Researcher: A loop proline on transcription elongation factor GreA sits among several side chains of a 70-residue minibinder.

The target is: MSKQNDFYLTKEGLAELEAELKDLKENKRKEVAAALKEAKEFGDLSENTDWDDAKSRQLFIEGRISELENILKHAKVIEGVSGDIISVGSTVDVEIEDGKHTFQIVGSTEADPDQGKISDESPIGKALLGKKVGEHAEVEIPAGITTYKVVKIK

The starting binder is: DEEENVSEEEEEELAEILKELEKFFMYPALKPDNERSQRIMTLLRAARKAPFRRRKRMFKAILEELEAEQ

In silico complex, binder last:
Amino acid sequence: MSKQNDFYLTKEGLAELEAELKDLKENKRKEVAAALKEAKEFGDLSENTDWDDAKSRQLFIEGRISELENILKHAKVIEGVSGDIISVGSTVDVEIEDGKHTFQIVGSTEADPDQGKISDESPIGKALLGKKVGEHAEVEIPAGITTYKVVKIK
Amino acid sequence: DEEENVSEEEEEELAEILKELEKFFMYPALKPDNERSQRIMTLLRAARKAPFRRRKRMFKAILEELEAEQ
Repeated sequence: MSKQNDFYLTKEGLAELEAELKDLKENKRKEVAAALKEAKEFGDLSENTDWDDAKSRQLFIEGRISELENILKHAKVIEGVSGDIISVGSTVDVEIEDGKHTFQIVGSTEADPDQGKISDESPIGKALLGKKVGEHAEVEIPAGITTYKVVKIK
Repeated sequence: DEEENVSEEEEEELAEILKELEKFFMYPALKPDNERSQRIMTLLRAARKAPFRRRKRMFKAILEELEAEQ
């Protein structure tokens, strides 16, 4: 009931999940296999805490791998639908209590708040990434929690 | 809640300080998972709870700290 029929991802989201899956398969799986081997070699029959810990980690790692493989198998990349989500490079009009503002989401080295260029890694930039026209982002800024309504994506 | 007489000029000064502070939320210097950023957020939350004149001073002190670390 709670699962969607399809998994819709951006290109960036897809890449992040693929990287996590690769790390789990190539690094974390090997780490836990080594931990299980070491626990087995110690032979502590009265207290097998290292084995139980490693086994629990193995179960979580394998479960996450299975989940990611399922997501990636059924993923639909949101590309060329209309380009109507905020991404790095987007220029957006937002509305807040004190009026309308225009921001451009840029990489961190290009940030220039006086020109309306905000970093994709900043609190405000992160909150806006992935939003669509009509959606809201709540961001904690010095004055408090402020709602940014997306009016237009250019 | 019984604040002293706060003039329009004093309110404008606080608003200007807050606008300058907000610019640091557009730079990568304040990232949500950064320990320094969490300390700054804690200070900002404390400042919001203070009476007007202390609130203005606290925000200004935070702004000066951020500008000095640029």

Modeller: That proline is P142. Every structure and effect on binding here is computed, not measured. Mutations are in the binder, and the residues they contact are GreA's. Each round is compared with the baseline, the best design so far.

Researcher: F25 lies against P123, I124, I141 and P142, while R48 salt-bridges E140. What happens to binding with F25Y and R48Q?

Modeller: It likely drops sharply, and no reliable bound structure emerges. Tyrosine's hydroxyl may suit that nonpolar patch poorly, though the two mutations aren't separated.

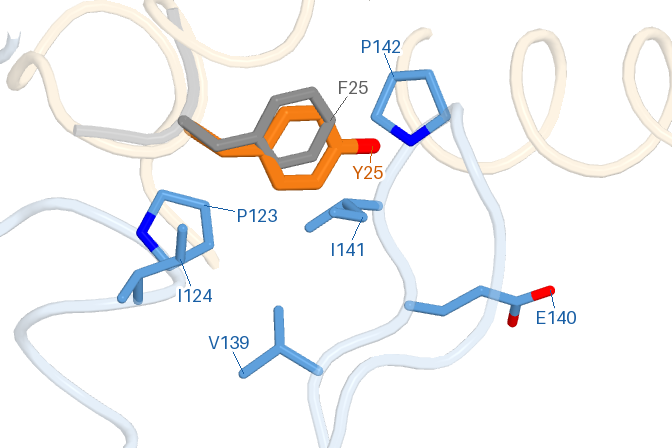
F25Y, with the old side chain gray, the new one orange, and target residues including P123, I124 and P142 blue. Only one of the repeated predictions is pictured each time, with dashes for its possible hydrogen bonds; the discussion ignores those that don't recur across predictions.

Researcher: L18 and L21 touch P142, and Y27 touches A111 and P113. Would you expect L18F, L21G and Y27F to loosen the hold?

Modeller: Yes, greatly, leaving no dependable predicted complex. Glycine may both remove packing and destabilize the first helix.

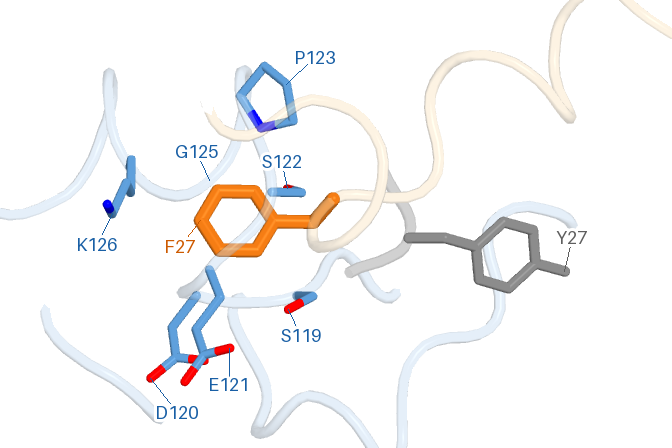
Y27F overlaid on the earlier pose, near target S119, E121 and P123.

Researcher: Do L18F, F25Q and R48Q, all at positions contacting P142, improve binding?

Modeller: No, predicted binding is worse, and the binder's placement is uncertain. Polar glutamine probably replaces F25's ring poorly.

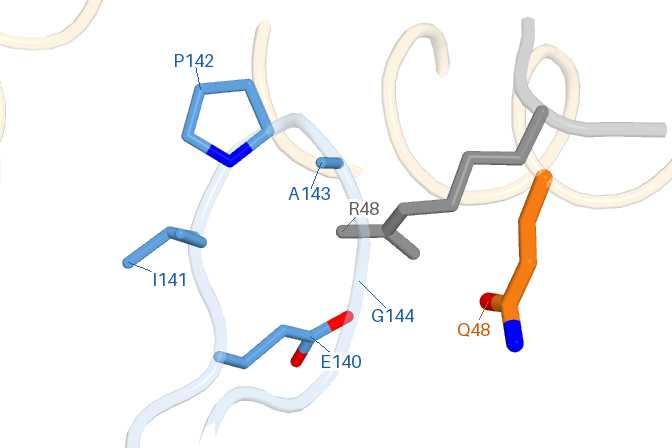
R48Q overlaid on the earlier pose, beside target E140 through G144.

Researcher: Y27 rests on A111 and P113, and R45 and R48 both pair with E140. Is binding preserved with Y27R, R45K and R48Q?

Modeller: Yes, essentially, in the prediction, so the start remains the baseline. R27 touches P113 and K45 keeps its salt bridge. Q48 loses its bridge but still hydrogen-bonds to the I141 and P142 backbone. Arginine seems dispensable there, though new contacts from binder P32 and F59 may compensate.

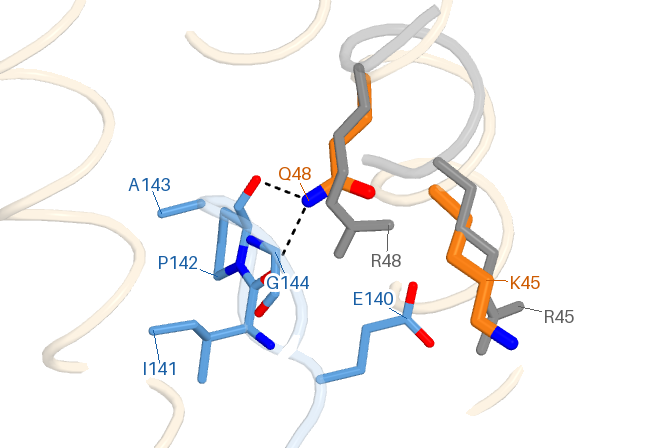
R48Q and R45K beside target E140 through G144.

Researcher: F25 fills the nonpolar patch, and loop residue L30 grazes P123. Would a variant with F25Q and L30E lose grip?

Modeller: Yes, its predicted grip loosens greatly, with no clear docking position. Losing the ring is again a plausible cause.

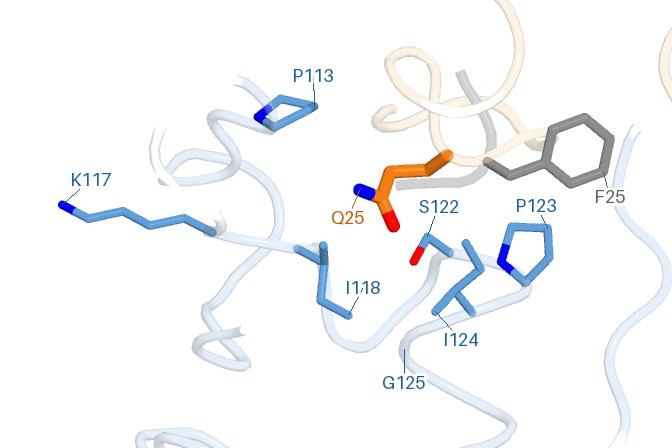
F25Q overlaid on the earlier pose, near target S122, P123 and I124.

Researcher: Loop residue K31 salt-bridges E121, and L44 in the second helix meets P142. What happens with K31H and L44K?

Modeller: Binding likely falls steeply. The new contacts are unresolved, but mostly neutral histidine could forfeit the bridge, while lysine brings charge to a nonpolar contact.

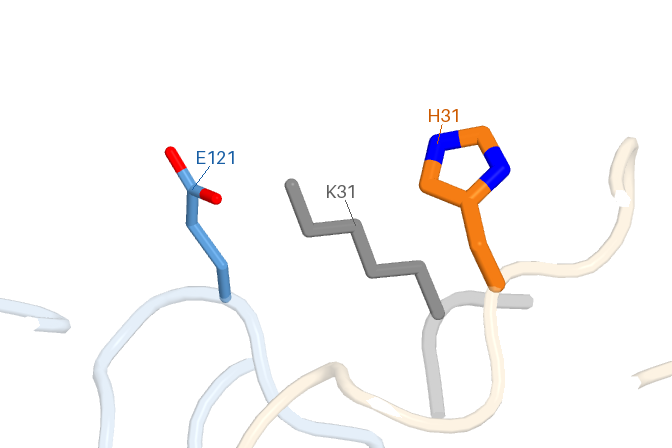
K31H overlaid on the earlier pose, beside target E121.

Researcher: Y27 leans on P113, P28 on S108 and R48 on E140. Would you expect Y27I, P28L and R48M to loosen the hold?

Modeller: Yes, severely, and no convincing complex is predicted. Methionine cannot reproduce arginine's hydrogen bonds, and branched side chains may fit the binder's loop poorly.

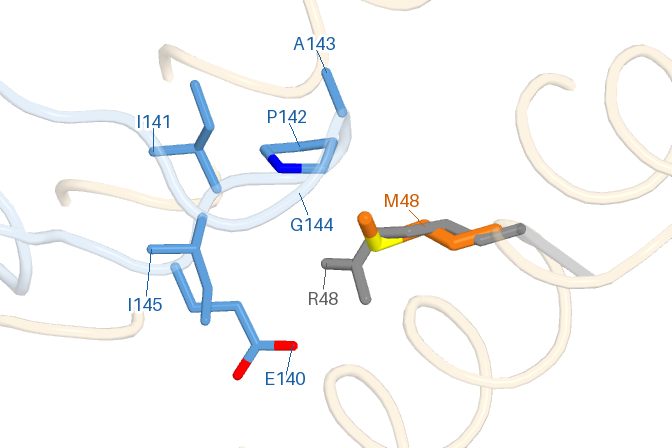
R48M overlaid on the earlier pose, beside target E140 through I145.

Researcher: L18 and L44 both press on P142. Do L18Q and L44M improve binding?

Modeller: No, they weaken modelled binding and leave the arrangement uncertain. Glutamine may spoil the proline's nonpolar surroundings.

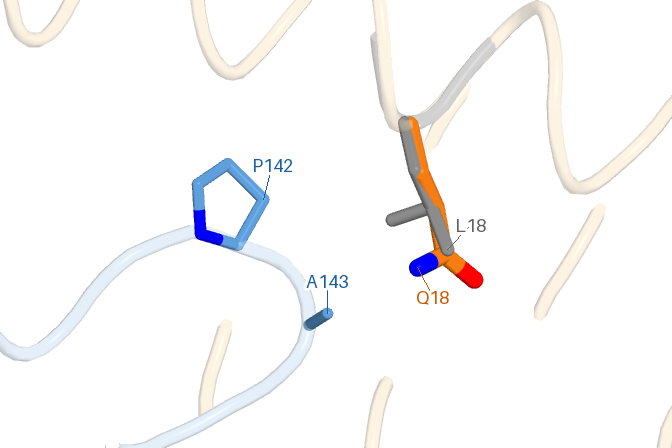
L18Q overlaid on the earlier pose, near target P142 and A143.

Researcher: F25 covers P123 and I124, and M41 touches E140. Is binding preserved with F25V and M41K?

Modeller: No, it is predicted to be much reduced, with no trustworthy placement. Valine is probably too short to span the patch.

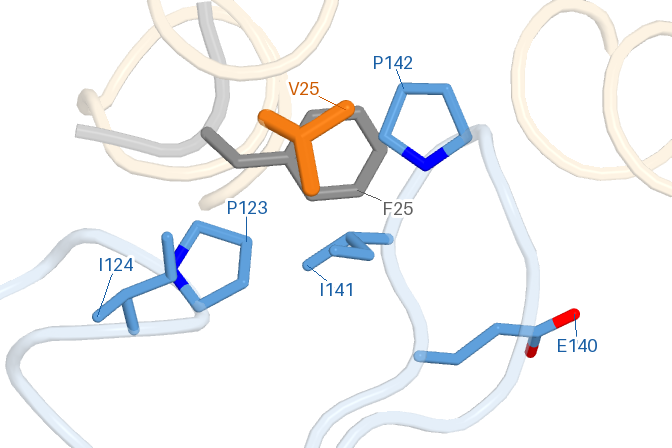
F25V overlaid on the earlier pose, near target P123, I124 and P142.

Researcher: E22 hydrogen-bonds to Y148, and F59 in the third helix brushes P142. Would E22D with F59D cost grip?

Modeller: Yes, the expected grip loosens. The geometry is unclear, but D22 may fall short of Y148, and D59 may disturb the binder's own packing.

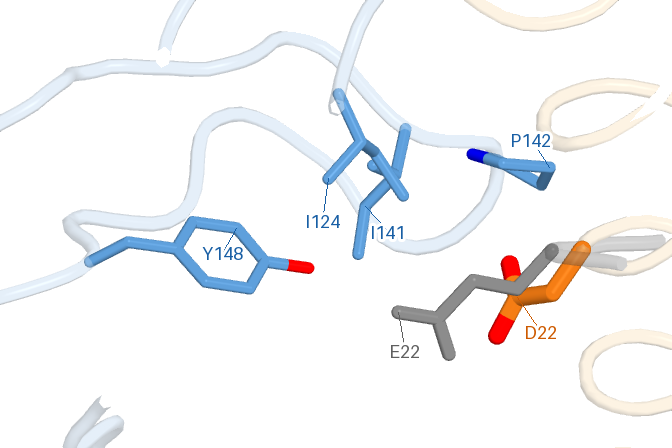
E22D near target I141, P142 and Y148.

Researcher: L21 meets P142, while K23 lies along P113 and pairs with D114. What happens with L21F and K23Y?

Modeller: Binding likely goes far down, without a settled complex. Crowding by the rings or loss of lysine's charge could explain it.

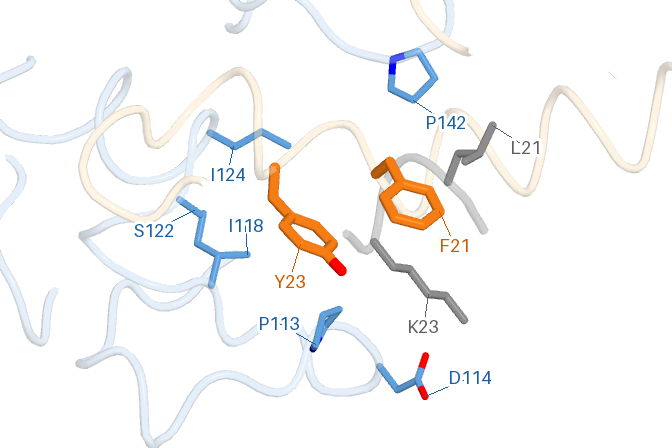
K23Y and L21F overlaid on the earlier pose, near target P113, D114 and P142.

Researcher: Would you expect K31E and L44K, at the E121 and P142 contacts respectively, to loosen the hold?

Modeller: Yes, the predicted loss is large, with contacts undetermined. E31 may repel E121, and L44K is again a suspect.

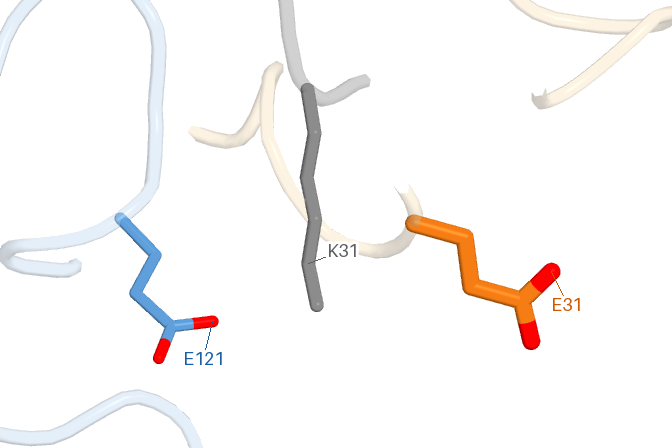
K31E overlaid on the earlier pose, beside target E121.

Researcher: L18 touches P142, and K23 bridges to D114. Do L18W and K23L improve binding?

Modeller: No, computed binding is far worse, and the docking is unreliable. Leucine cannot form that bridge, and tryptophan may be too bulky.

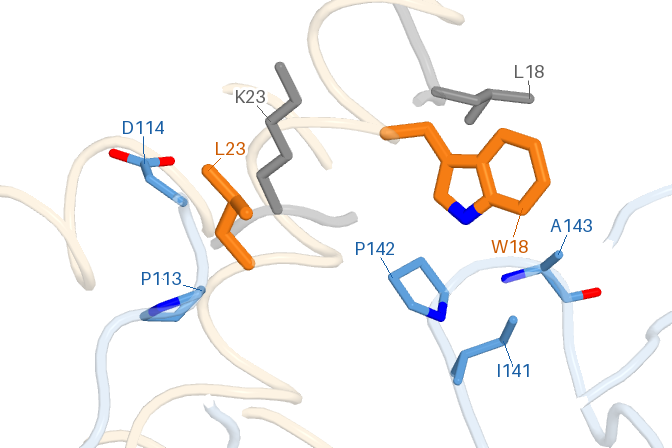
L18W and K23L near target P113, D114 and P142.

Researcher: Y27 contacts A111 and P113, P28 contacts S108, and F59 grazes P142. Is binding preserved with Y27G, P28G and F59M?

Modeller: Preserved and improved, by prediction, so all three enter the baseline. G27 only skims A111, P113, S119 and S122, G28 skims S108 and S119, and M59 still grazes P142. These contacts don't explain the gain; perhaps a more flexible loop settles better.

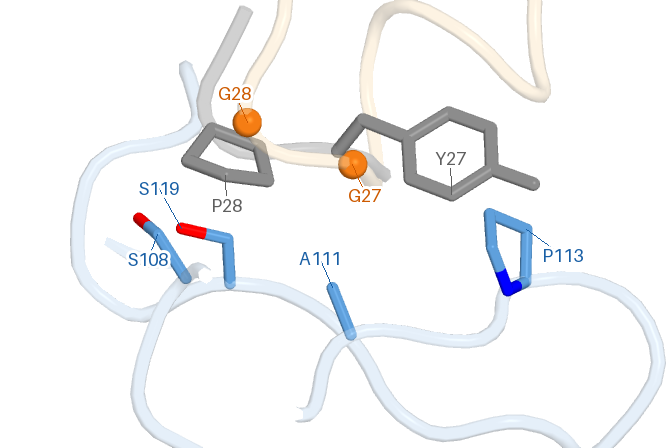
Y27G and P28G near target S108, A111, P113 and S119, with the old binder overlaid on the new pose.

Researcher: Loop residue P32 now rests on P123 and K126, while Q38 in the second helix has no steady contact. Would P32A with Q38E cost grip?

Modeller: No, the modelled grip tightens, and both carry forward. A32 keeps those contacts and adds a backbone hydrogen bond with E121. Alanine has the amide hydrogen that proline lacks, a plausible reason, though E38, still without steady contact, may contribute.

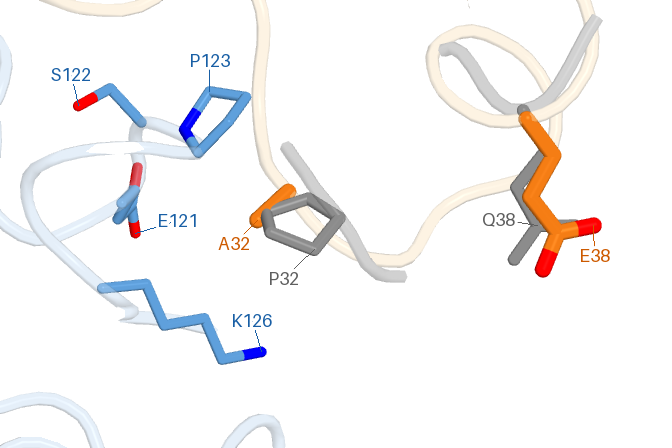
P32A and Q38E with target E121, P123 and K126, the old binder overlaid on the new pose.

Researcher: Neither V6, in a loop, nor A15, in the first helix, steadily touches GreA. What happens with V6I and A15E?

Modeller: Binding likely drops sharply. Neither gains a contact. Binder E22 reaches P142, but F25 loses its P123 packing and its backbone bonds with S122 and I124. That suggests an indirect shift of the helix.

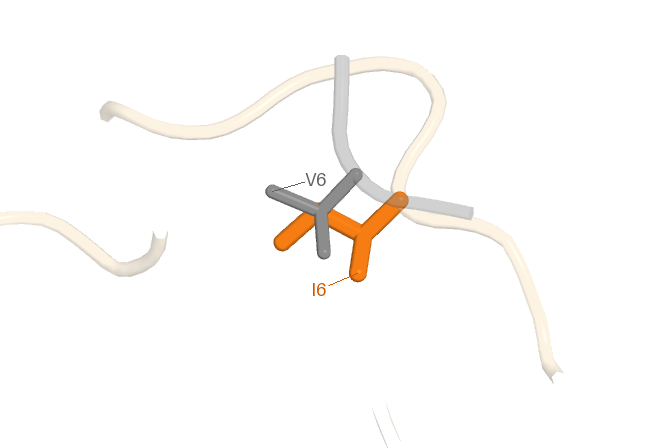
V6I, with no target residue close enough to draw.

Researcher: G27 skims the surface around P113, and A32 bonds with E121. Would you expect G27E and A32P to loosen the hold?

Modeller: Yes, greatly, in the prediction. E27 touches P113, while P32 keeps only K126. E22 reaches P142, but F25 loses its I124 packing and both backbone bonds. A stiffer loop may pull it out of position.

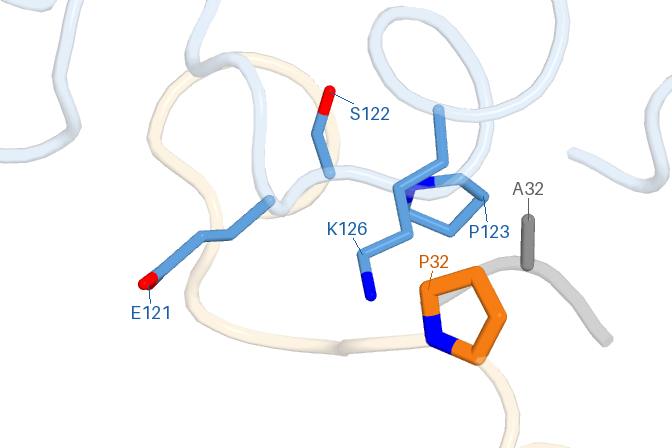
A32P beside target E121, S122, P123 and K126.

Researcher: E16 in the first helix has no steady contact, and L44 meets P142. Do E16R and L44V improve binding?

Modeller: Yes, predicted binding improves, and both join the baseline. V44 still touches P142, and R16 has no steady partner. E22 gains packing against I141, while R45 loses its packing against E140. Smaller valine may seat better, or arginine may stabilize an acidic helix; the contacts don't decide it.

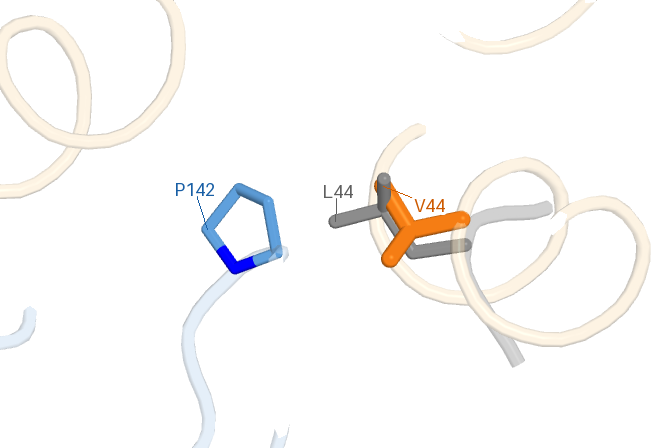
L44V beside target P142.

Researcher: Which design is best overall?

Modeller: The one carrying E16R, Y27G, P28G, P32A, Q38E, L44V and F59M. It is predicted to bind far better than the start, with a confidently modelled interface.

Its sequence is: DEEENVSEEEEEELARILKELEKFFMGGALKADNERSERIMTLVRAARKAPFRRRKRMMKAILEELEAEQ

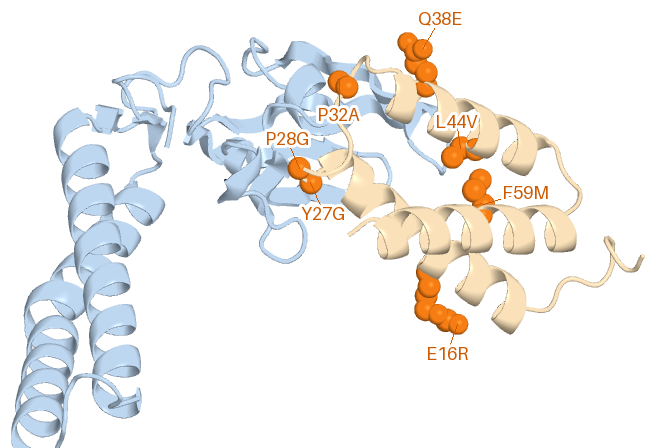
The final complex, with the target pale blue, the binder pale orange and side chains that differ from the start as orange spheres.

Researcher: What does this target want from a binder?

Modeller: The predictions favor aliphatic side chains around its P142, supplied by binder L18, L21 and V44. They favor F25 across P123, I124 and I141, beside M26, never varied, against F103, P113 and I118. Both also anchor through backbone hydrogen bonds. The following binder loop does best with glycines at 27 and 28 and alanine at 32.

Around that core, binder E22 bonds to Y148, and positive side chains meet the target's acids: K23 with D114, K31 with E121, and R45 and R48 with E140, where some change is tolerated.

The predictions disfavor replacing F25, putting bulky or polar residues at 18, 21 or 44, and removing the lysines at 23 and 31. Even mutations away from the interface can unseat F25. Because every round combines mutations, each single-position lesson remains an inference.